Single replacements in a minibinder against Marinicella CIA30

A phenylalanine, set in a loop between a serine and an aspartate, was the most distinctive residue of the site studied on Complex I intermediate-associated protein 30 (CIA30) from Marinicella. The site combined strands and loops, and the binder was a helical protein of 66 residues. All structures and binding outcomes were computed, and none was measured.

Target sequence, possibly one domain of the protein: MVTLSSTLIEQPDLYRFNQLQTNQFMIVNDGVMGGKSKSELIINNTSATFSGVVSTENNGGFASVRILWPFNAEDSEGKQLLSIKVNGDGHQYQLRLRTNNSFDGAAYRHTFDTLKGQDTVVTVPLEAFKATFRGRELSDQPALEFGNVKQMGILIAEKQTGPFIIKLNELSLH

Starting binder: MTFMERVEKLFEKSPDASMFVDFYQDVSKDPKLIKEMTEEDKKIFNSFKKYSEKVLKQERKFMGLN

The predicted pose of the binder on its target:
């Protein structure tokens, strides 16, 4: 679903994260065995800020947020590149895309680096996303098509303990 | 493989939430493994159960599967 504002009429392939509503995202952290990672997503007038603390105590080690795909399927179909503009903290993050309504279905992932306190535009061609299922890369999953994406996610893990912060500015398809 | 050996292998892979849910579901379908659990194993398994039930409920609401 594309959300229109009074100032933006027709940019069906560009989404600004400052338009994100609280019912359009979900925090998912590592609390299965008492893991202590915490995170939040706070929307302000320019961006959505994902921040928190990653802890490996009690077999933890990740923080993540899932965000409903903001584009209509028709506007996403046929696009070849995804760009996301972020302002990070030097940590490495994963962008994840899911094409089904199942929590445990396959995810298409791309890992990217950030520079401390600097705007970065990460551009990812379709073929650069790696399909994963149950923690394994799969070669036999359908090719990713942006028209089939149902949700996106940002995850920090890989033993990057301590405070983290990443500002999500905009998402675009080309 | 014992329950705890499976838990150890899971955490060697730097798991995420969907891997925790998959793990719970796979163990739930193995009655031999459940029968062999120690009391400590059962406590850990129950933690996976509670986590999985919580995140699956949240996901259904989030995806608007009314």
């Amino acid at each position: 679903m594309v959300t229109l504002s009074s100032t933006l009429i027709e940019q069906p392939d560009l989404y600004r994260f400052n338009q994100l509503q609280t019912n359009q995202f979900m925090i998912v952290n590592d609390g299965v065995m008492g893991g202590k990672s915490k995170s939040e997503l706070i929307i302000n007038n320019t961006s959505a800020t994902f921040s928190g603390v990653v802890s490996t105590e009690n077999n933890g080690g990740f923080a993540s947020v899932r965000i409903l795909w903001p584009f209509n399927a028709e506007d996403s179909e046929g696009k070849q590149l995804l760009s996301i503009k972020v302002n990070g903290d030097g940590h490495q993050y994963q962008l994840r895309l899911r094409t089904n309504n199942s929590f445990d279905g396959a995810a298409y992932r791309h890992t990217f680096d950030t520079l401390k306190g600097q705007d970065t535009v990460v551009t990812v061609p379709l073929e650069a996303f790696k399909a994963t299922f149950r923690g394994r890369e799969l070669s036999d999953q359908p090719a990713l098509e942006f028209g089939n994406v149902k949700q996106m996610g940002i995850l920090i893990a890989e033993k990057q303990t301590g405070p983290f912060i990443i500002k999500l500015n905009e998402l675009s398809l080309h | 493989m014992t329950f705890m050996e499976r838990v150890e292998k899971l955490f060697e892979k730097s798991p995420d939430a969907s891997m925790f849910v998959d793990f719970y579901q796979d163990v739930s379908k193995d009655p031999k493994l459940i029968k062999e659990m120690t009391e400590e194993d059962k406590k850990i398994f129950n933690s996976f159960k509670k986590y999985s039930e919580k995140v699956l409920k949240q996901e259904r609401k989030f995806m608007g599967l009314n």

The starting design had no reliable modelled placement on the target. It served as the initial running best, and each mutant was made from and compared with the running best of the time.

Mutant 1 changed binder Asp16 to Tyr, in a loop whose contacts could not be assigned. Against the target, the replacement made for a worse predicted binder and was dropped. The large aromatic side chain gave no dependable placement either, so no contact explained the decline.

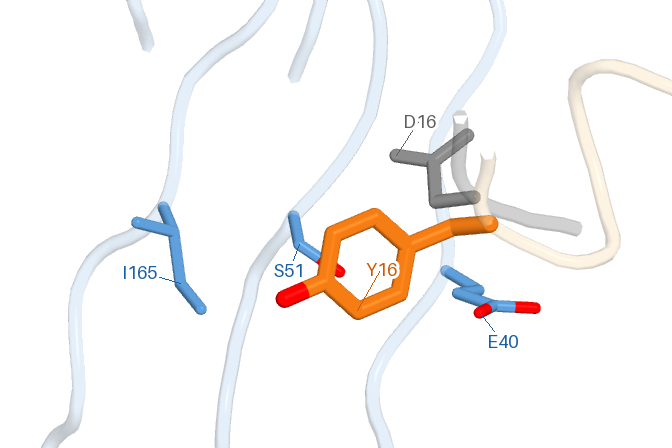
Asp16 to Tyr near target Glu40, Ser51 and Ile165, with the old binder laid onto the new pose; in the close-ups, the old side chain is gray, the new one orange and target residues blue. These views use one predicted model apiece and draw its polar contacts as dashes; the text goes by what most predictions agree on, which may be fewer bonds.

Mutant 2 changed binder Ala17 to Gly in helix 2, also without known contacts. The replacement probably left the binder holding the target less tightly, according to the model. Its position remained uncertain. Glycine allows more backbone freedom than alanine and may have weakened the helix.

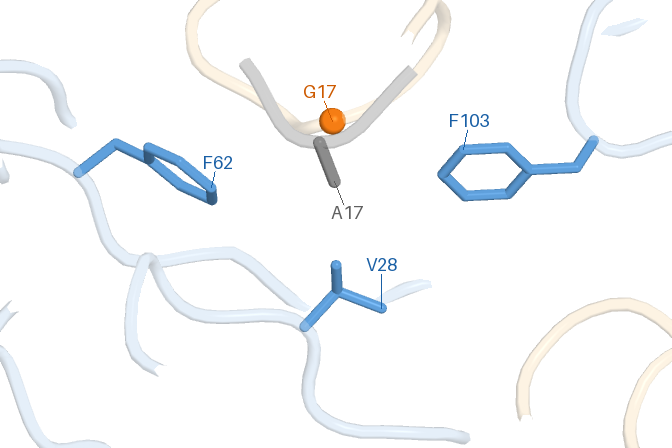
Ala17 to Gly, with target Val28, Phe62 and Phe103.

Mutant 3 changed binder Phe62 to Gln in helix 4, where the ring had no identifiable partner. Calculations indicated that the replacement disfavored complex formation. No trustworthy arrangement emerged, and the cost of trading a hydrophobic ring for a polar amide could not be traced to the interface.

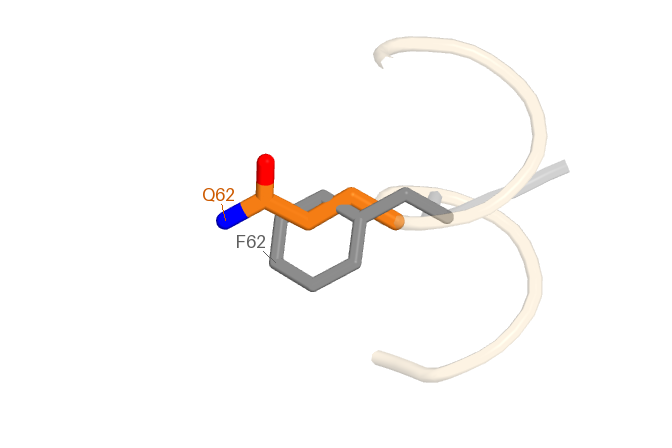
Binder Phe62 to Gln, with the old binder laid onto the new pose and no target residue near enough to draw.

Mutant 4 changed binder Ser14 to Gln, in the loop before helix 2, again with no contacts to go on. The target was predicted to find this mutant a far tighter partner, and it became the running best. The complex now had a defined arrangement, yet Gln14 only grazed target Glu158 and Lys159. Such slight contact did not explain the gain, which may have arisen from an effect on the loop's shape.

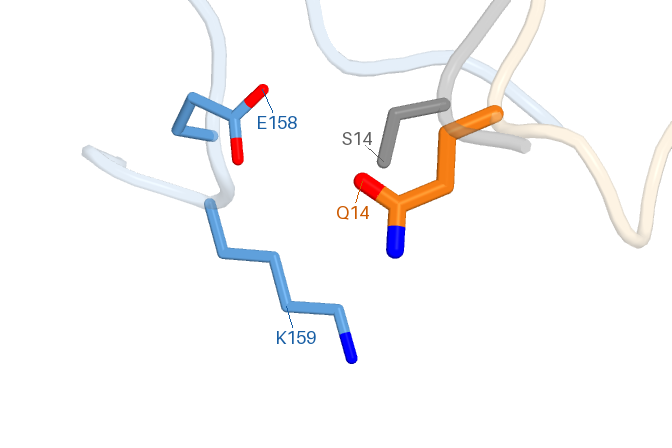
Ser14 to Gln, with target Glu158 and Lys159.

Mutant 5 changed binder Phe20 to Leu in helix 2, where the ring lay against target Asp30, Val32 and Phe62. The replacement made for a worse binder in the prediction. Leucine kept Val32 and Phe62 but lost Asp30, and binder Met63 no longer met target Lys150. The smaller side chain probably covered this patch less fully than a flat ring.

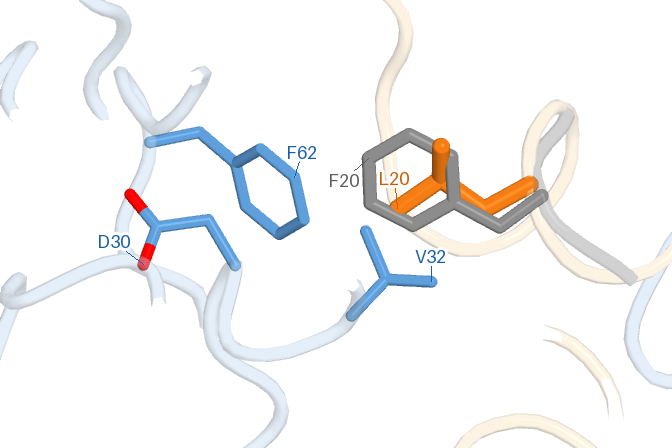
Phe20 to Leu, with target Asp30, Val32 and Phe62.

Mutant 6 changed binder Val55 to Thr in helix 4. The valine rested on the target's distinctive loop residue, Phe103. Modelling suggested that the replacement left the binder attached far less tightly, and its placement became unreliable. Threonine resembles valine in shape but has a hydroxyl in place of a methyl, so the likely problem was polarity against the aromatic ring.

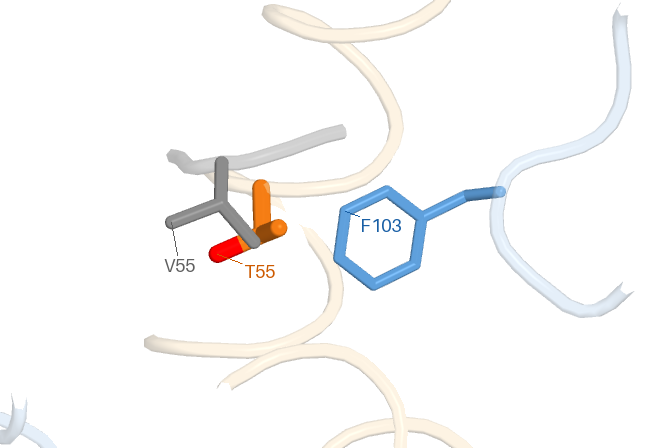
Val55 to Thr, with target Phe103.

Mutant 7 again changed binder Phe62 to Gln, this time with Gln14 present. The ring now spanned target Gln24, Phe25, Met26, Arg66, Ile67 and Leu68. Calculations indicated that the replacement strongly disfavored complex formation. No credible docked arrangement remained. An amide, which is costly to remove from water, was probably a poor cover for this partly hydrophobic strand surface.

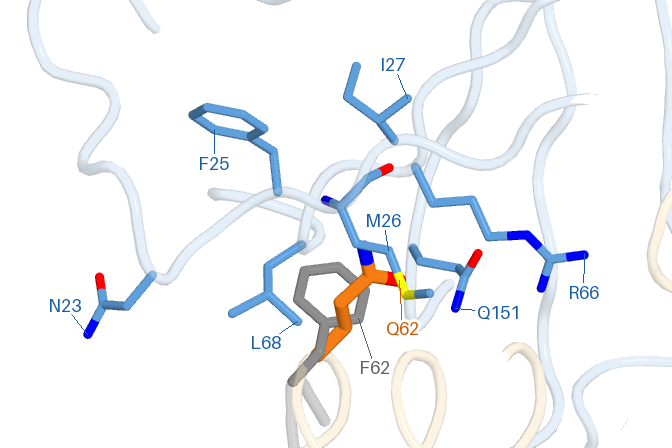
Binder Phe62 to Gln, laid onto the earlier design's pose, with target Phe25, Met26, Arg66 and Leu68 among the residues drawn.

Mutant 8 changed binder Phe20 to Tyr, at the ring touching target Asp30, Val32 and Phe62. The target was expected to find it a tighter partner, and Tyr20 joined Gln14 in the running best. Tyrosine retained all three contacts. Its hydroxyl may have suited the polar edge near Asp30, although no new hydrogen bond was identified.

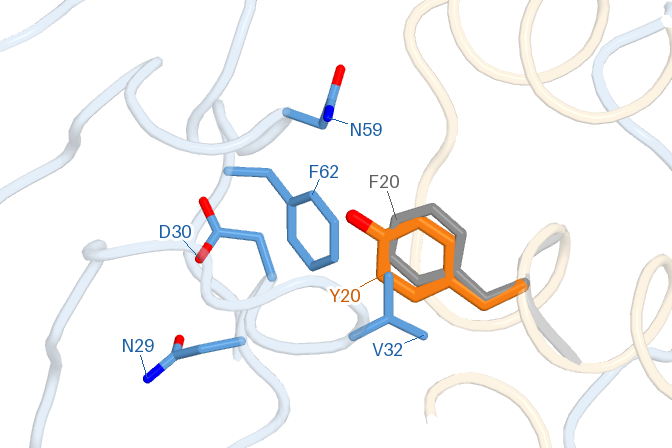
Phe20 to Tyr, with target Asn29, Asp30, Val32, Asn59 and Phe62.

Mutant 9 revisited binder Ala17 to Gly, now that the alanine sat against target Phe62 and Phe103. Against the target, the replacement made for a much worse predicted binder, with no settled position. Removing the methyl group probably left a gap beside both rings and may also have loosened the start of helix 2.

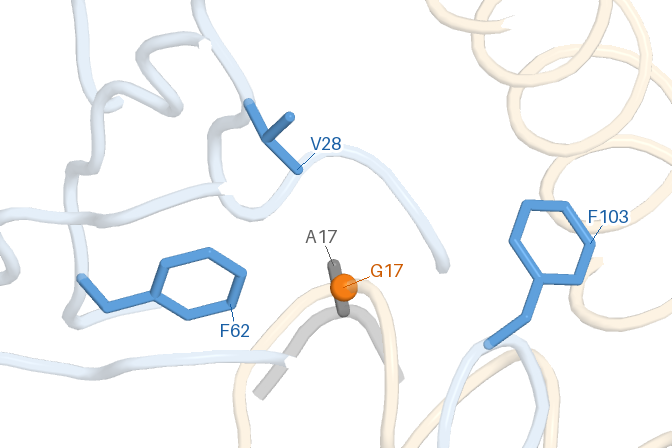
Ala17 to Gly, with target Val28, Phe62 and Phe103.

Mutant 10 changed binder Val21 to Ser, one helical turn further on, where valine contacted target Phe103 and Asp104. In the model, the replacement left the binder gripping the target far less tightly. The complex lost its defined geometry. Being smaller and polar, serine presumably could not supply the nonpolar cover that valine gave Phe103.

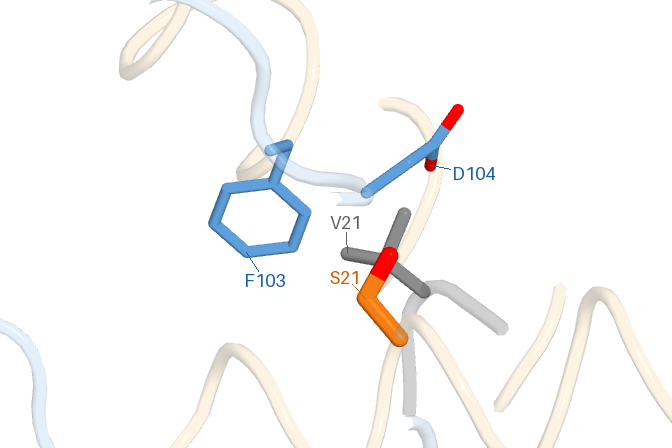
Val21 to Ser, with target Phe103 and Asp104.

Mutant 11 changed binder Gln25 to Met in helix 2, where glutamine only brushed target Asp104. Calculations indicated that the replacement greatly disfavored complex formation. Methionine made no consistent target contact. Binder Lys13 also ceased to lie near the like charge of target Arg136, which would ordinarily help. The contacts therefore did not account for so large a loss.

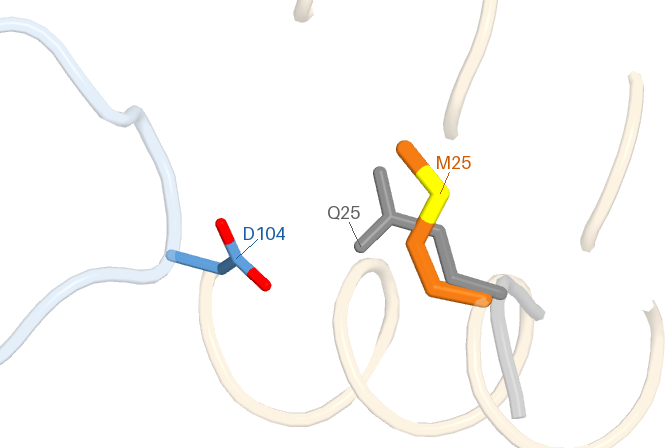
Gln25 to Met, with target Asp104.

Mutant 12 changed binder Tyr20 to Trp, over target Asp30, Val32 and Phe62. The target was predicted to find this a far looser partner, and the binder could not be reliably placed. Taken with the leucine and phenylalanine results, this suggested that the space suited a single aromatic ring and that the fused rings of tryptophan were too bulky.

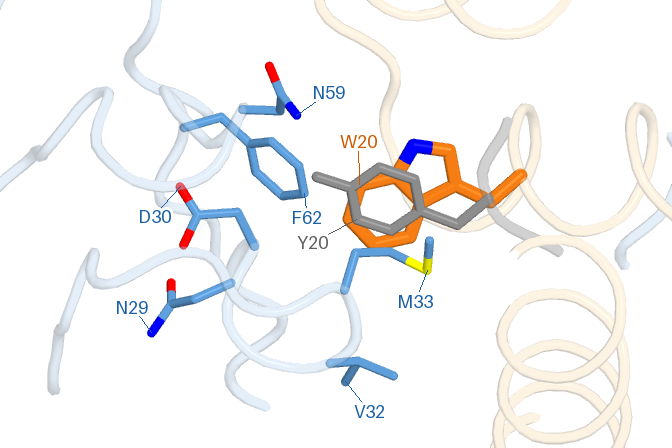
Tyr20 to Trp, with target Asp30, Val32, Met33 and Phe62 among the residues drawn.

Mutant 13 changed binder Gln58 to His in helix 4. The glutamine lay along target Met26. The replacement made for a far worse computed binder, without a dependable binding mode. Histidine kept the polarity, but its rigid ring may have been unable to follow the methionine as a flexible chain could.

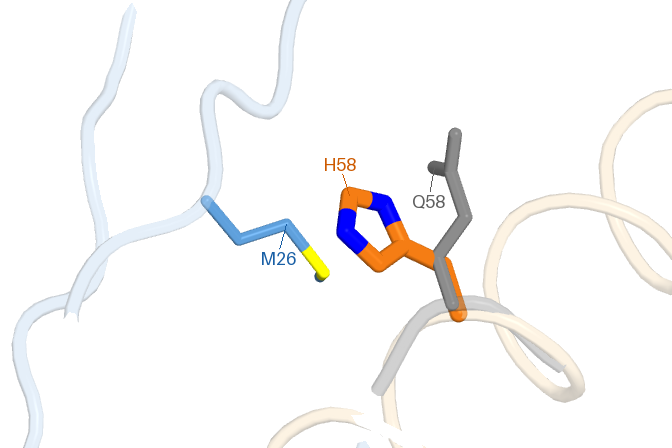
Gln58 to His, with target Met26.

Mutant 14 changed binder Gln58 to Val at the same contact with target Met26. Predictions had this replacement leaving the binder much less tightly bound. Its placement was again uncertain. Valine is hydrophobic, but short, branched and less comfortable in a helix. Both replacements at this position pointed to a preference for a long, unbranched side chain.

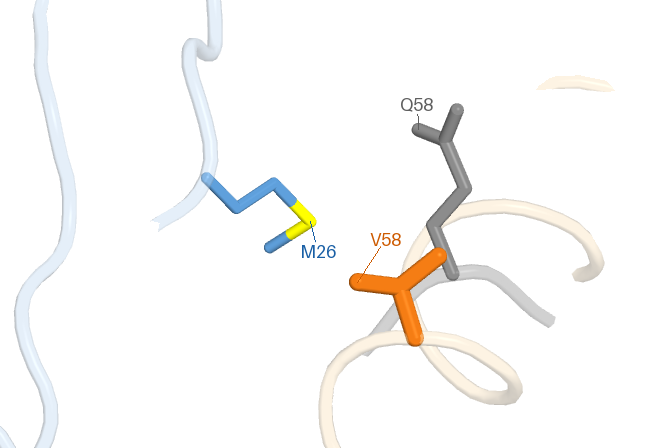
Gln58 to Val, with target Met26.

Mutant 15 changed binder Met63 to Trp, near the end of helix 4, where methionine met target Leu68 and Lys150. Calculations indicated that the replacement heavily disfavored complex formation. No well-defined complex was obtained. Methionine can bend to fit between neighbors, whereas the broad, rigid indole probably crowded them.

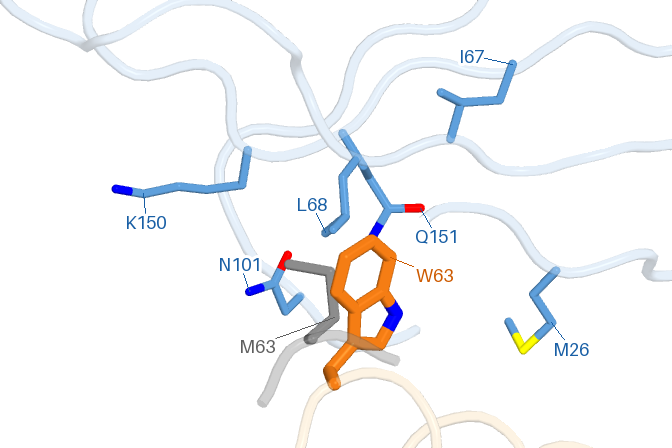
Met63 to Trp, with target Leu68, Asn101, Lys150 and Gln151 among the residues drawn.

Mutant 16 changed binder Phe62 to Leu, at the ring covering target Gln24, Phe25, Met26, Arg66, Ile67 and Leu68. The target was expected to find it a far tighter partner, and Leu62 was carried forward with Gln14 and Tyr20. Leucine gave up Ile67 and Leu68 but kept the other partners. Unlike glutamine it remained hydrophobic, and its smaller size may have let helix 4 sit more comfortably on the strands.

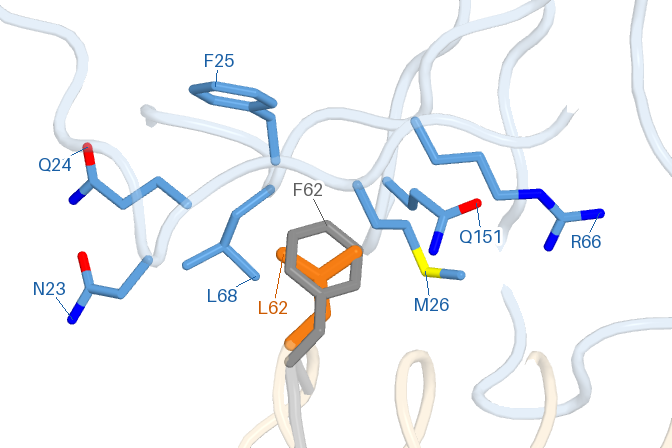
Binder Phe62 to Leu, with target Gln24, Phe25, Met26, Arg66 and Leu68 among the residues drawn.

Mutant 17 changed binder Tyr51 to Met in helix 4. The tyrosine hydrogen-bonded to the backbone of target Asn29 and lay against Gly31 and Val32. Against the target, the replacement made for a much poorer predicted binder, whose position was unresolved. Methionine offered neither a hydroxyl nor a flat ring, and either omission could have mattered.

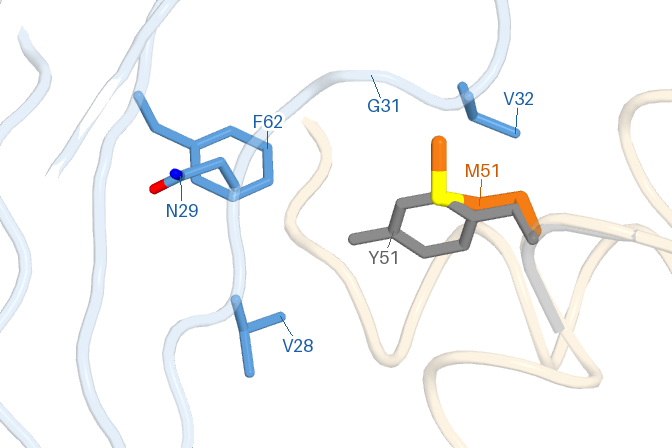
Tyr51 to Met, laid onto the earlier design's pose, with target Asn29, Gly31 and Val32 among the residues drawn.

Mutant 18 changed binder Phe48 to Trp in helix 4, where the ring rested on target Val32 and Met33. The replacement left the binder far less tightly bound in the model. The binder shifted, and tryptophan met target Met33 and Gly34 but not Val32. Binder Glu8 gained packing and a hydrogen bond with target Asn59, and binder Tyr24 bonded to the Val32 backbone. However, binder Phe11, Ala17 and Met19 lost target Asn59, Phe103 and Gly135, respectively. The larger ring apparently displaced the binder, and the new contacts did not compensate.

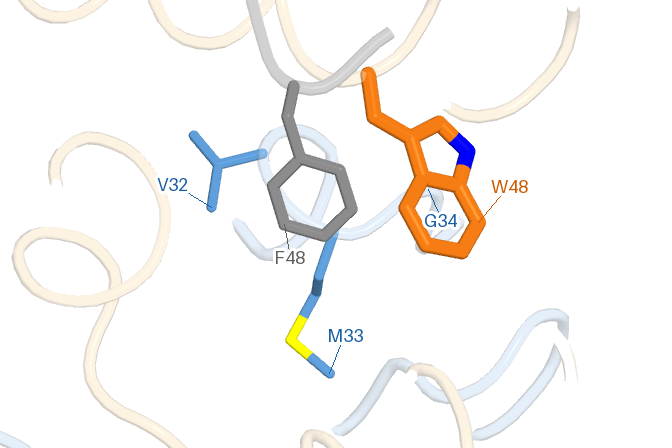
Phe48 to Trp, with target Val32, Met33 and Gly34.

The best design overall was mutant 16, which combined Ser14 to Gln, Phe20 to Tyr and Phe62 to Leu. It was predicted to bind far better than the start and had a confidently modelled interface.

Final binder: MTFMERVEKLFEKQPDASMYVDFYQDVSKDPKLIKEMTEEDKKIFNSFKKYSEKVLKQERKLMGLN

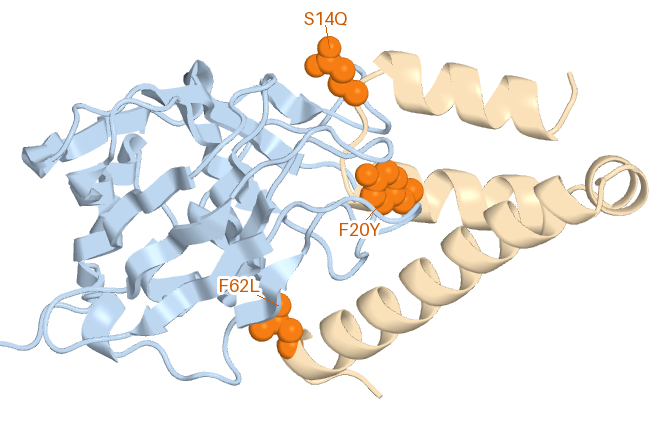
The whole final complex, with the target pale blue, the binder pale orange and the side chains that differ from the start as orange spheres.

The predictions favored nonpolar packing around target Phe103, supplied chiefly by binder Ala17, Val21, Val55 and Leu56. Along the target loop from Asn29 to Met33, they favored single aromatic rings: tyrosine at binder positions 20 and 51 and phenylalanine at 48. On the target strands, they favored a medium-sized hydrophobic leucine at binder position 62, flanked by flexible Gln58 and Met63. Glutamine was also preferred at binder positions 14 and 25, for reasons the contacts left unclear.

Polar contacts completed the final model, although none of these was varied in that setting. Binder Asp16 formed a salt bridge with target Arg96, Asp22 and Asp26 with target Arg134, and Glu59 with target Arg66. Binder Ser18 hydrogen-bonded to target Arg66, Arg98 and the Phe103 backbone. The predictions argued against glycine or polar side chains where the binder packed on Phe103, glutamine at binder position 62, histidine or valine at 58, methionine at 25 or 51, leucine at 20, and tryptophan at 20, 48 or 63.